Mutating a nanobody against an Arabidopsis TIR domain-containing protein

The target is a TIR domain-containing protein from Arabidopsis thaliana, and the binder is a nanobody. Every complex here is a computed model, so the binding outcomes are predictions too, not measurements.

Target sequence: MNSSPKMKHDVFISFRSKDTRDNFVSHLCGCLRRKRIKTFLYDELPADERYEESLKAIEVSKISVIVFSENFGDSRWCLDEVVAILKCKEKFGQIVIPVLYHVDPLDIENQTGSFGDAFAKRRDKAEQLQEWKDSFTEAINLPGWSTAYLSDEEMLVNGIAREIENKLLRASRTKISYTKAELTELCGSGLGPFLGFTIKLKDQTDLVVFQRC

Starting nanobody: QVQLQESGGGLVQAGGSLKLSCTASGLDFFSYAMGWFRQIARKKREFVASIIWSDGSTNYLDSVKGRFIISRDDAKNTLYLQMNSLKPEDTAVYYCAAAQFPGGGDSESAYRYWGQGTQVTVSS

Computed backbone of the complex, before any changes:
């Protein structure tokens, strides 16, 4: 029986520090934290804990954001994180948001440009190389964000933060959904005590279970 | 396997109204920007309206602003286009589409999944 760990973070951000730490990631993290969204960045840990704690943090985060940048594929660390994130998506349904930060998704998919160069340098076993390539291809085919379509960084950061906020809100809701036919049938049956309460969602949107007729 | 399906098209007199719907199998609209495009005969497909599902922000082709209203129903995973004050030049095949990346709103290339289209004909 699979046992899910207690969530410690709302958002994990996978990024290449060389490319994005001091600009895009700094702004995104600041925006998220102003919204009181618990955000994990690996470089806020002591250096000797970073790799292992980052991999553990993925499993205890509600959302993973992957910031693909020019030199992202050069880091074994980043390659391993994408694999781990997609395993969490498959196993636990973790929400994954790719961000194409000044990179062309075709370069990732076709293994060209800086991504092609990064993979060509690797001498790992063919199975590992293929796993990394498959994970990158899967990630960039998810709905996400791209500087190709929204290059204004303030708008990009705000859009990503708003999506994250809305997805965290949606994930926290209790699903309460009844068709009109189902409610009519229940109202006309001996299940009156079941129908005798009002159901209220956290976001103040009510789906009202009617009182016994 | 993702399929988008439009409905609600038809023949209407100028000045009339129609409401288009778009539903999907295999796709949760919440993660996407959704859009409507139309293709007038012998012309390129043109953007009509879009909505970022998660926050409800919208964008419209200038010639339809004030007449067309894009909307969503998250509970039903259904996209709508209310078309009011219809003109003969609105005659087209209307397509529902889902964009992988927001911000490409009026760019056809930003939209990955497409419906089969529904005909709207506005008679003078």
């Amino acid at each position: 029986m699979n046992s899910s760990p207690k969530m410690k973070h709302d958002v994990f951000i996978s990024f290449r520090s060389k490319d994005t730490r001091d600009n895009f990631v700094s702004h995104l993290c600041g925006c998220l934290r102003r919204k009181r969204i618990k955000t994990f960045l690996y470089d806020e840990l002591p250096a000797d804990e970073r790799y292992e704690e980052s991999l553990k943090a993925i499993e205890v985060s509600k959302i993973s954001v992957i910031v693909f940048s020019e030199n992202f594929g050069d880091s074994r660390w980043c390659l391993d994180e994408v694999v781990a994130i997609l395993k969490c998506k498959e196993k636990f349904g973790q929400i994954v948001i790719p961000v194409l930060y000044h990179v062309d998704p075709l370069d990732i998919e076709n293994q060209t440009g800086s991504f092609g160069d990064a993979f060509a340098k690797r001498r790992d076993k063919a199975e590992q190389l293929q796993e990394w390539k498959d994970s990158f291809t899967e990630a960039i085919n998810l709905p996400g964000w791209s500087t190709a379509y929204l290059s204004d960084e303030e708008m990009l950061v705000n859009g990503i933060a708003r999506e994250i906020e809305n997805k965290l809100l949606r994930a926290s809701r209790t699903k309460i959904s009844y068709t009109k036919a189902e409610l009519t049938e229940l109202c006309g049956s001996g299940l009156g005590p079941f129908l005798g309460f009002t159901i209220k969602l956290k976001d103040q949107t009510d789906l009202v279970v009617f009182q016994r007729c | 396997q993702v399929q988008l399906q439009e409905s609600g098209g038809g023949l209407v007199q100028a000045g009339g109204s129609l409401k288009l719907s778009c539903t999907a199998s295999g796709l949760d609209f919440f993660s996407y920007a959704m859009g409507w495009f139309r293709q007038i005969a012998r012309k390129k497909r043109e953007f009509v309206a879009s909505i970022i599902w998660s926050d409800g922000s919208t964008n419209y082709l200038d010639s339809v602003k004030g007449r067309f209203i894009i909307s969503r129903d998250d509970a039903k995973n259904t996209l709508y286009l209310q078309m009011n004050s219809l003109k003969p030049e609105d005659t087209a095949v209307y397509y529902c589409a889902a964009a992988q990346f927001p911000g490409g709103g009026d760019s056809e290339s930003a939209y990955r999944y497409w419906g089969q289209g529904t005909q709207v004909t506005v008679s003078s």

Numbering runs sequentially along each chain, with no antibody scheme applied.

The starting design covers two neighboring patches. On a target helix, the binder's Asp28 and framework Asp74 pair with Arg170, Asp55 pairs with Arg162, and Phe30 lies across Asn166, Lys167 and Arg170. CDR3 follows a target loop, with the binder's Gln100 hydrogen bonding to its backbone, Phe101 nestling between Leu100 and Tyr149, and Arg112 reaching Asn141.

1. A quick pass on aspartate 28 to serine predicts a large loss of binding. In CDR1, Asp28 forms a salt bridge with the target's Arg170, whereas the serine variant has no reliable pose. A shorter, neutral side chain presumably cannot replace that charge pairing.

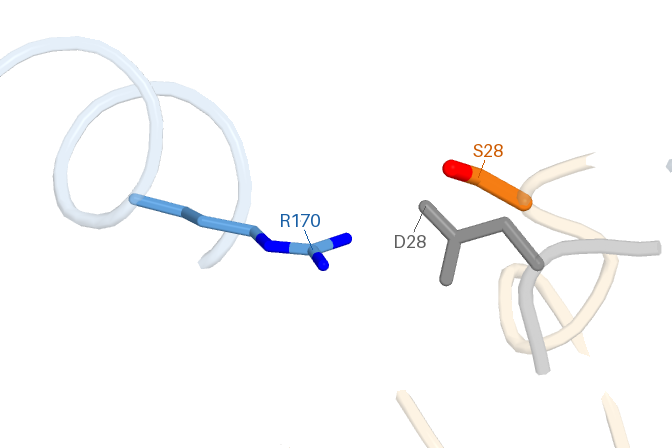
Aspartate 28 to serine near Arg170, overlaid on the earlier pose, with the old side chain gray, the new one orange and target residues blue. Throughout, dashed lines are the polar contacts of just the one model drawn; the text follows the consensus of the predictions, so the two can differ.

2. Try phenylalanine 30 to histidine, and binding drops sharply, per the model. This CDR1 ring rests against the target's Asn166, Lys167 and Arg170, and with histidine the complex cannot be placed with confidence. Lysine and arginine have long hydrocarbon stems, which probably suit a nonpolar ring better than a polar one.

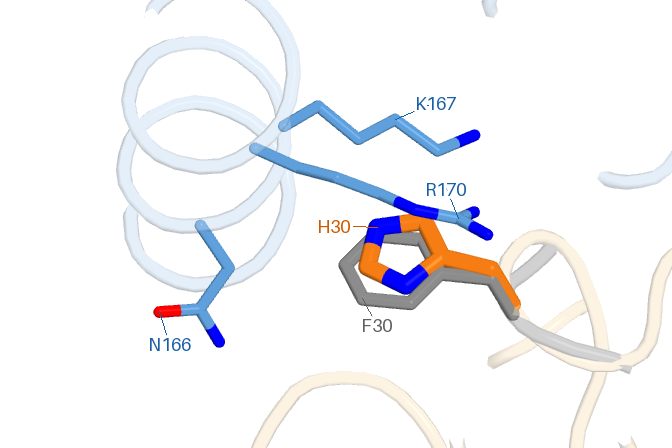
Phenylalanine 30 to histidine, overlaid on the earlier pose beside the target's Asn166, Lys167 and Arg170.

3. Taken on its own, phenylalanine 101 to tryptophan appears to strongly disfavor predicted binding. Phe101, in CDR3, fits among the target's Leu100, Gly144, Trp145, Ser146 and Tyr149. The variant yields no trustworthy pose, so I can only suggest that this version of CDR3 struggles to seat the larger ring.

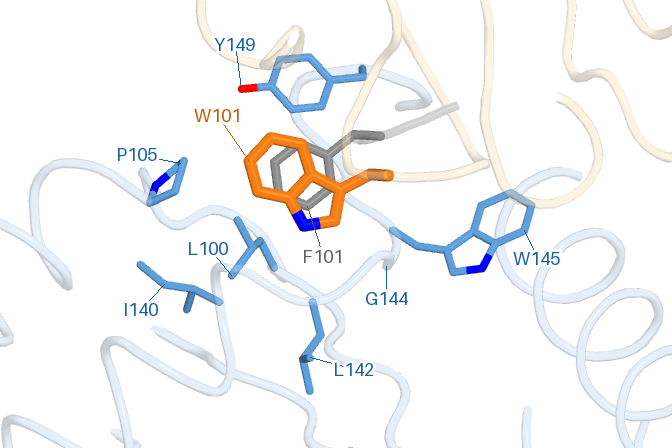
Phenylalanine 101 to tryptophan amid target residues including Leu100, Trp145 and Tyr149.

4. For the proline 102 to isoleucine variant, predicted binding improves greatly. Both residues lean on the target's Trp145, but Ile102 adds backbone-to-backbone hydrogen bonds with Gly144 and Ser146. Proline lacks a backbone NH and restricts the chain, so replacing it plausibly lets CDR3 pair more closely with the target loop.

Nearby, the binder's Phe101 picks up the target's Pro105 and Ile140. Some contacts go, including the binder's Asp74 salt bridge to Arg170 and Ser54 hydrogen bond to Asn166. Ile102 joins the running best.

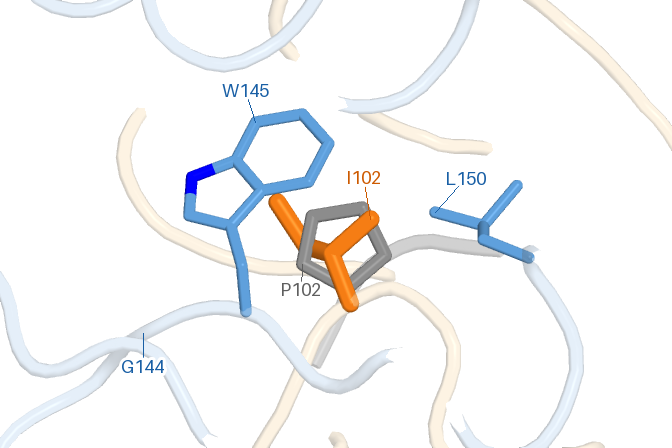
Proline 102 to isoleucine beside the target's Gly144, Trp145 and Leu150.

5. My guess from the model is that glycine 105 to aspartate weakens binding. This CDR3 glycine only grazes the target's Tyr149, while aspartate sits against it. The extra contact may not repay the cost of shielding a charge from water or losing glycine's flexibility. Gly105 stays.

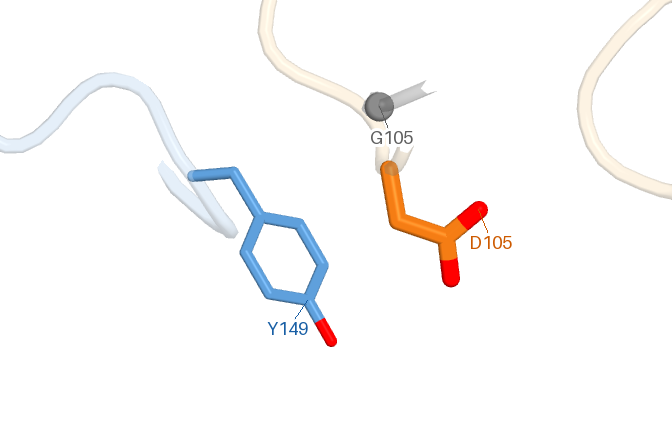
Glycine 105 to aspartate next to the target's Tyr149.

6. Glycine 103 to serine is likely a wash for predicted binding. In CDR3, Gly103 makes a backbone hydrogen bond with the target's Tyr149; serine trades that for contact with Ser146 and Tyr149. Elsewhere, the binder's Ser54 and Ser109 gain hydrogen bonds while Phe101 loses the target's Pro105. The changes seem to cancel, and the running best keeps glycine.

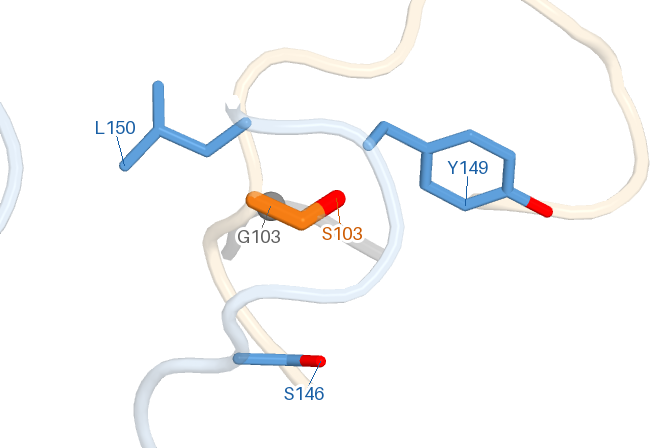
Glycine 103 to serine near the target's Ser146, Tyr149 and Leu150.

7. On a quick pass, arginine 112 to proline seems to hurt modeled binding badly. Arg112, late in CDR3, touches and hydrogen bonds to the target's Asn141, and no dependable pose emerges without it. Proline removes the long hydrogen-bond donor and constrains the backbone, and either could be responsible.

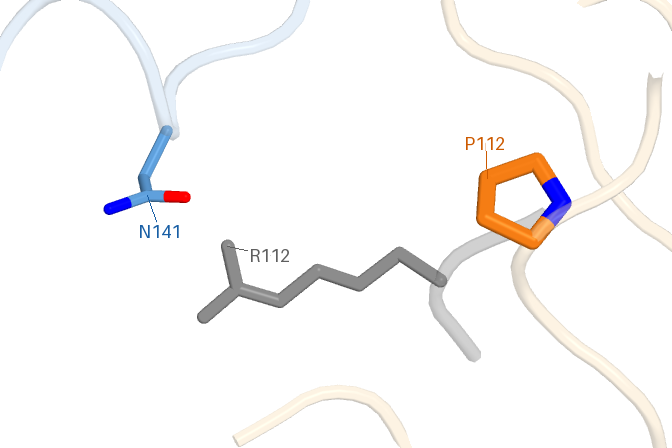
Arginine 112 to proline by the target's Asn141.

8. With serine 54 to threonine, binding falls steeply, per the model. In the running best, this CDR2 serine only brushes the target's Arg162 and Asn166, yet the threonine variant has no convincing placement. The contacts don't explain so large a loss, though the added methyl might crowd the site or disturb CDR2.

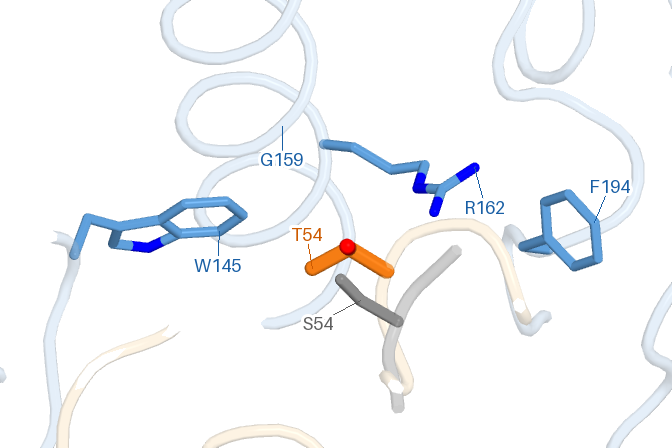
Serine 54 to threonine with the target's Trp145, Gly159, Arg162 and Phe194.

9. By itself, serine 31 to aspartate appears to favor binding in the model. Ser31, in CDR1, touches the target's Pro143 and hydrogen bonds to Lys167. Aspartate gives up the Pro143 contact but forms a salt bridge with Lys167, a natural match for this positively charged helix face.

The binder's Ser54 also regains its bond to Asn166, and Phe101 and Ser107 settle against Tyr149. In exchange, Phe101 leaves Ile140 and Gly144, and Ile102 loses its bond to Ser146. Asp31 is carried forward.

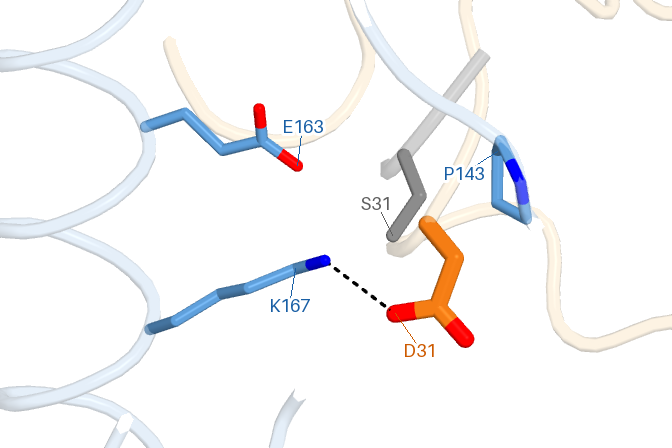
Serine 31 to aspartate near the target's Pro143, Glu163 and Lys167.

10. For the phenylalanine 30 to aspartate variant, predicted binding deteriorates severely. Where the ring covers the target's Asn166, Lys167 and Arg170, aspartate holds no stable contact. The nanobody shifts, breaking its Asp28 salt bridge and Ser54 hydrogen bond. Together with the histidine result, this suggests position 30 needs nonpolar bulk, despite the positive charges around it.

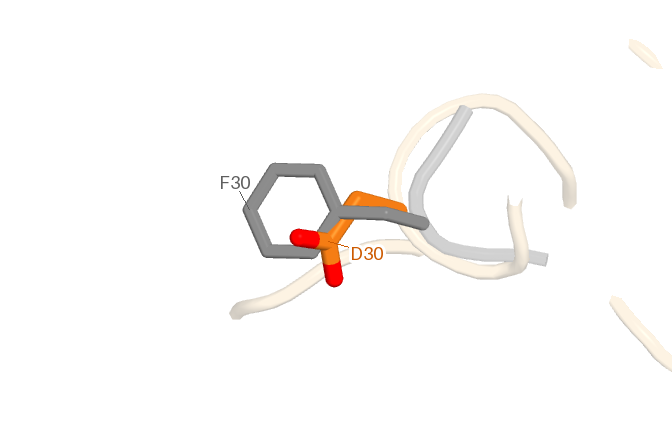
Phenylalanine 30 to aspartate, with the old binder overlaid on the new pose and no target residue near enough to draw.

11. Going by the model, my guess is that isoleucine 102 to histidine weakens binding. Histidine keeps the backbone bond to the target's Gly144 and the contacts with Gly144 and Trp145, and even adds a hydrogen bond to Glu163. The contacts alone don't account for the decline; perhaps a polar ring is costlier to bury beside Trp145. Ile102 remains.

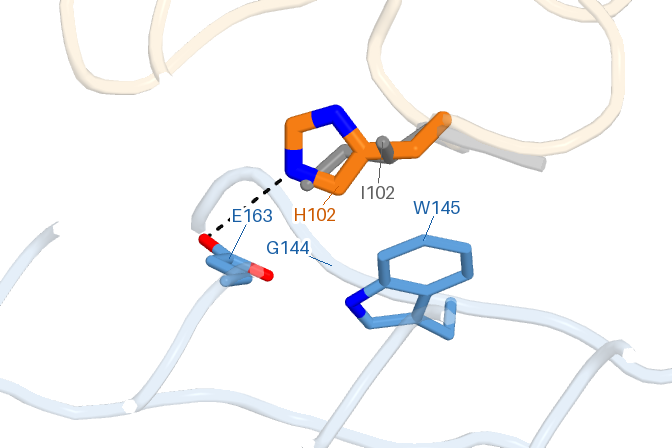
Isoleucine 102 to histidine among the target's Gly144, Trp145 and Glu163.

12. Phenylalanine 101 to tryptophan, now on the current running best, is likely an improvement in predicted binding. Tryptophan retains the target's Leu100, Pro105, Trp145, Ser146 and Tyr149 and also reaches Gly144, so it seems to fill the site more fully. It becomes part of the running best.

The same mutation fares very poorly in trial 3, before the binder has Ile102 and Asp31. Replacing the adjacent proline may let the larger ring settle, but no trial separates those two changes.

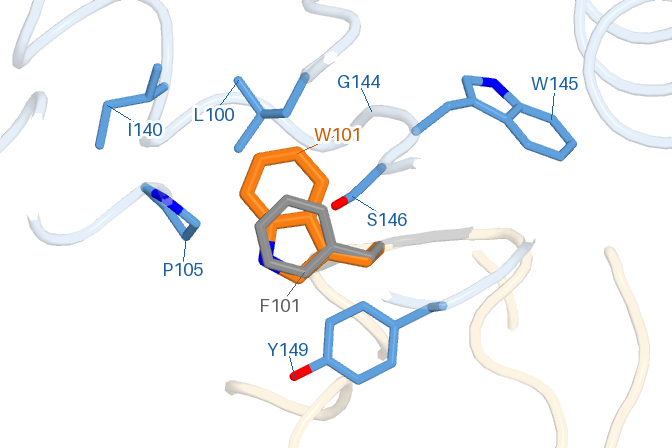
Phenylalanine 101 to tryptophan, surrounded by target residues including Leu100, Pro105, Gly144, Trp145 and Tyr149.

13. A quick pass on glycine 103 to phenylalanine suggests it hurts predicted binding. Glycine here skims the target's Trp145, Tyr149 and Leu150, while phenylalanine presses against Trp145, Leu150 and Met155. Those look like good nonpolar partners, so the contacts leave the loss unexplained. Since serine is tolerated earlier, bulk may strain the loop. Gly103 is retained.

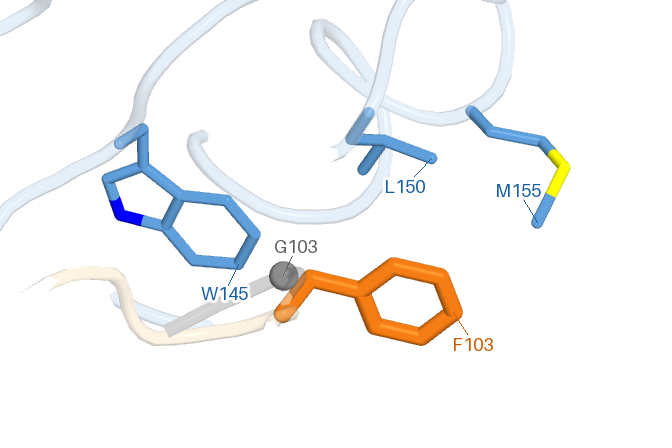
Glycine 103 to phenylalanine against the target's Trp145, Leu150 and Met155.

14. Try serine 109 to threonine, and binding holds about steady, per the model. Both versions of this CDR3 residue hydrogen bond to the target's Tyr149 in the same way. The hydroxyl is preserved and the methyl apparently adds little, so serine stays.

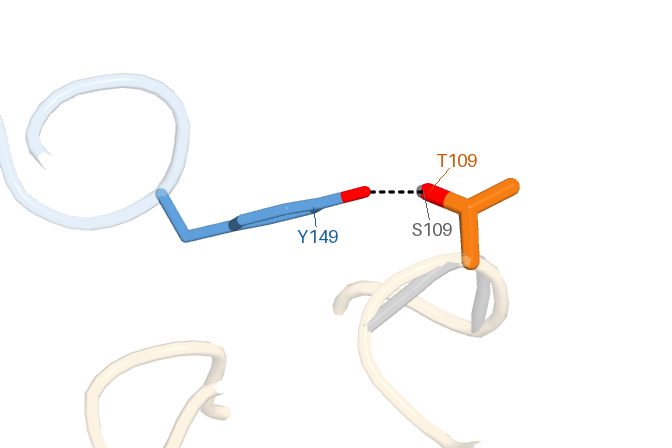
Serine 109 to threonine beside the target's Tyr149.

15. Taken alone, alanine 110 to proline appears to heavily disfavor predicted binding. Either residue touches the target's Tyr149, but with proline the binder's Ser107 loses that tyrosine, Ser109 loses its backbone bond to it, and Ile102 no longer rests against Gly144. Trp101 gains the target's Pro98 and Ile140, evidently without compensating. Proline probably distorts this stretch of CDR3, and Ala110 is kept.

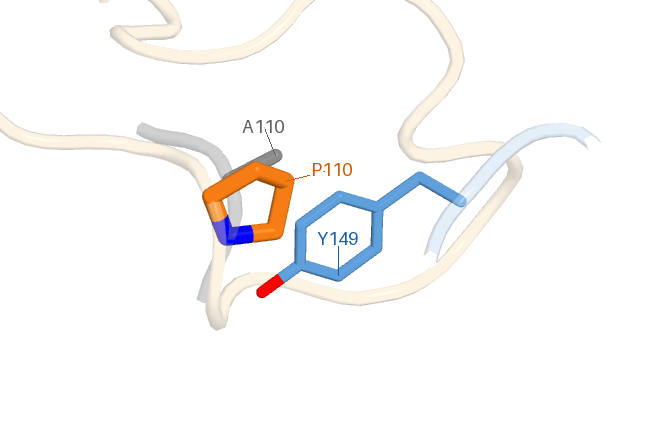
Alanine 110 to proline next to the target's Tyr149.

The best design overall comes from trial 12 and combines serine 31 to aspartate, phenylalanine 101 to tryptophan and proline 102 to isoleucine. Its interface is modeled with confidence, and it is predicted to bind far better than the starting nanobody.

Final nanobody: QVQLQESGGGLVQAGGSLKLSCTASGLDFFDYAMGWFRQIARKKREFVASIIWSDGSTNYLDSVKGRFIISRDDAKNTLYLQMNSLKPEDTAVYYCAAAQWIGGGDSESAYRYWGQGTQVTVSS

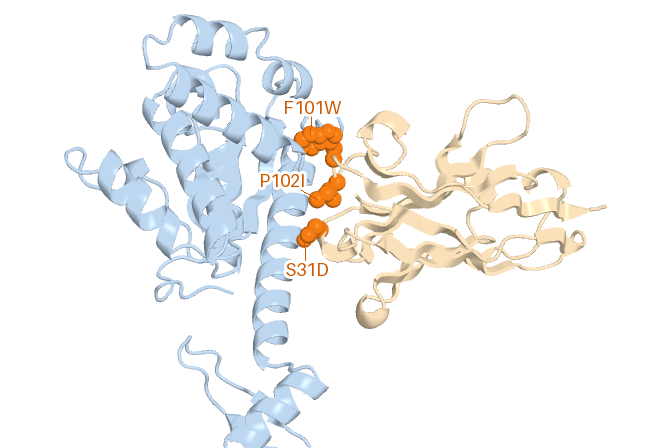
The final complex, with the target pale blue, the binder pale orange and the mutated side chains as orange spheres.

So what does this target want? Along its helix, the predictions favor aspartates at binder positions 28 and 31, facing Arg170 and Lys167, with a nonpolar phenylalanine at 30 between them. The binder's Asp55 also pairs with Arg162, though no trial tests it.

Along the target loop, they favor a large aromatic at binder position 101, with tryptophan preferred once Ile102 and Asp31 are present. Position 102 does best with a nonpolar side chain and a backbone free to bond with Gly144. The binder's Arg112 and the untested Gln100 hold the region around Asn141, while small residues, including a hydroxyl at 109, surround Tyr149.

The models argue against proline at binder positions 102, 110 and 112, polar replacements at 30, threonine at 54, a bulky ring at 103 and aspartate at 105. Added contacts alone are a poor guide here, since several mutations gain them and still lower predicted binding.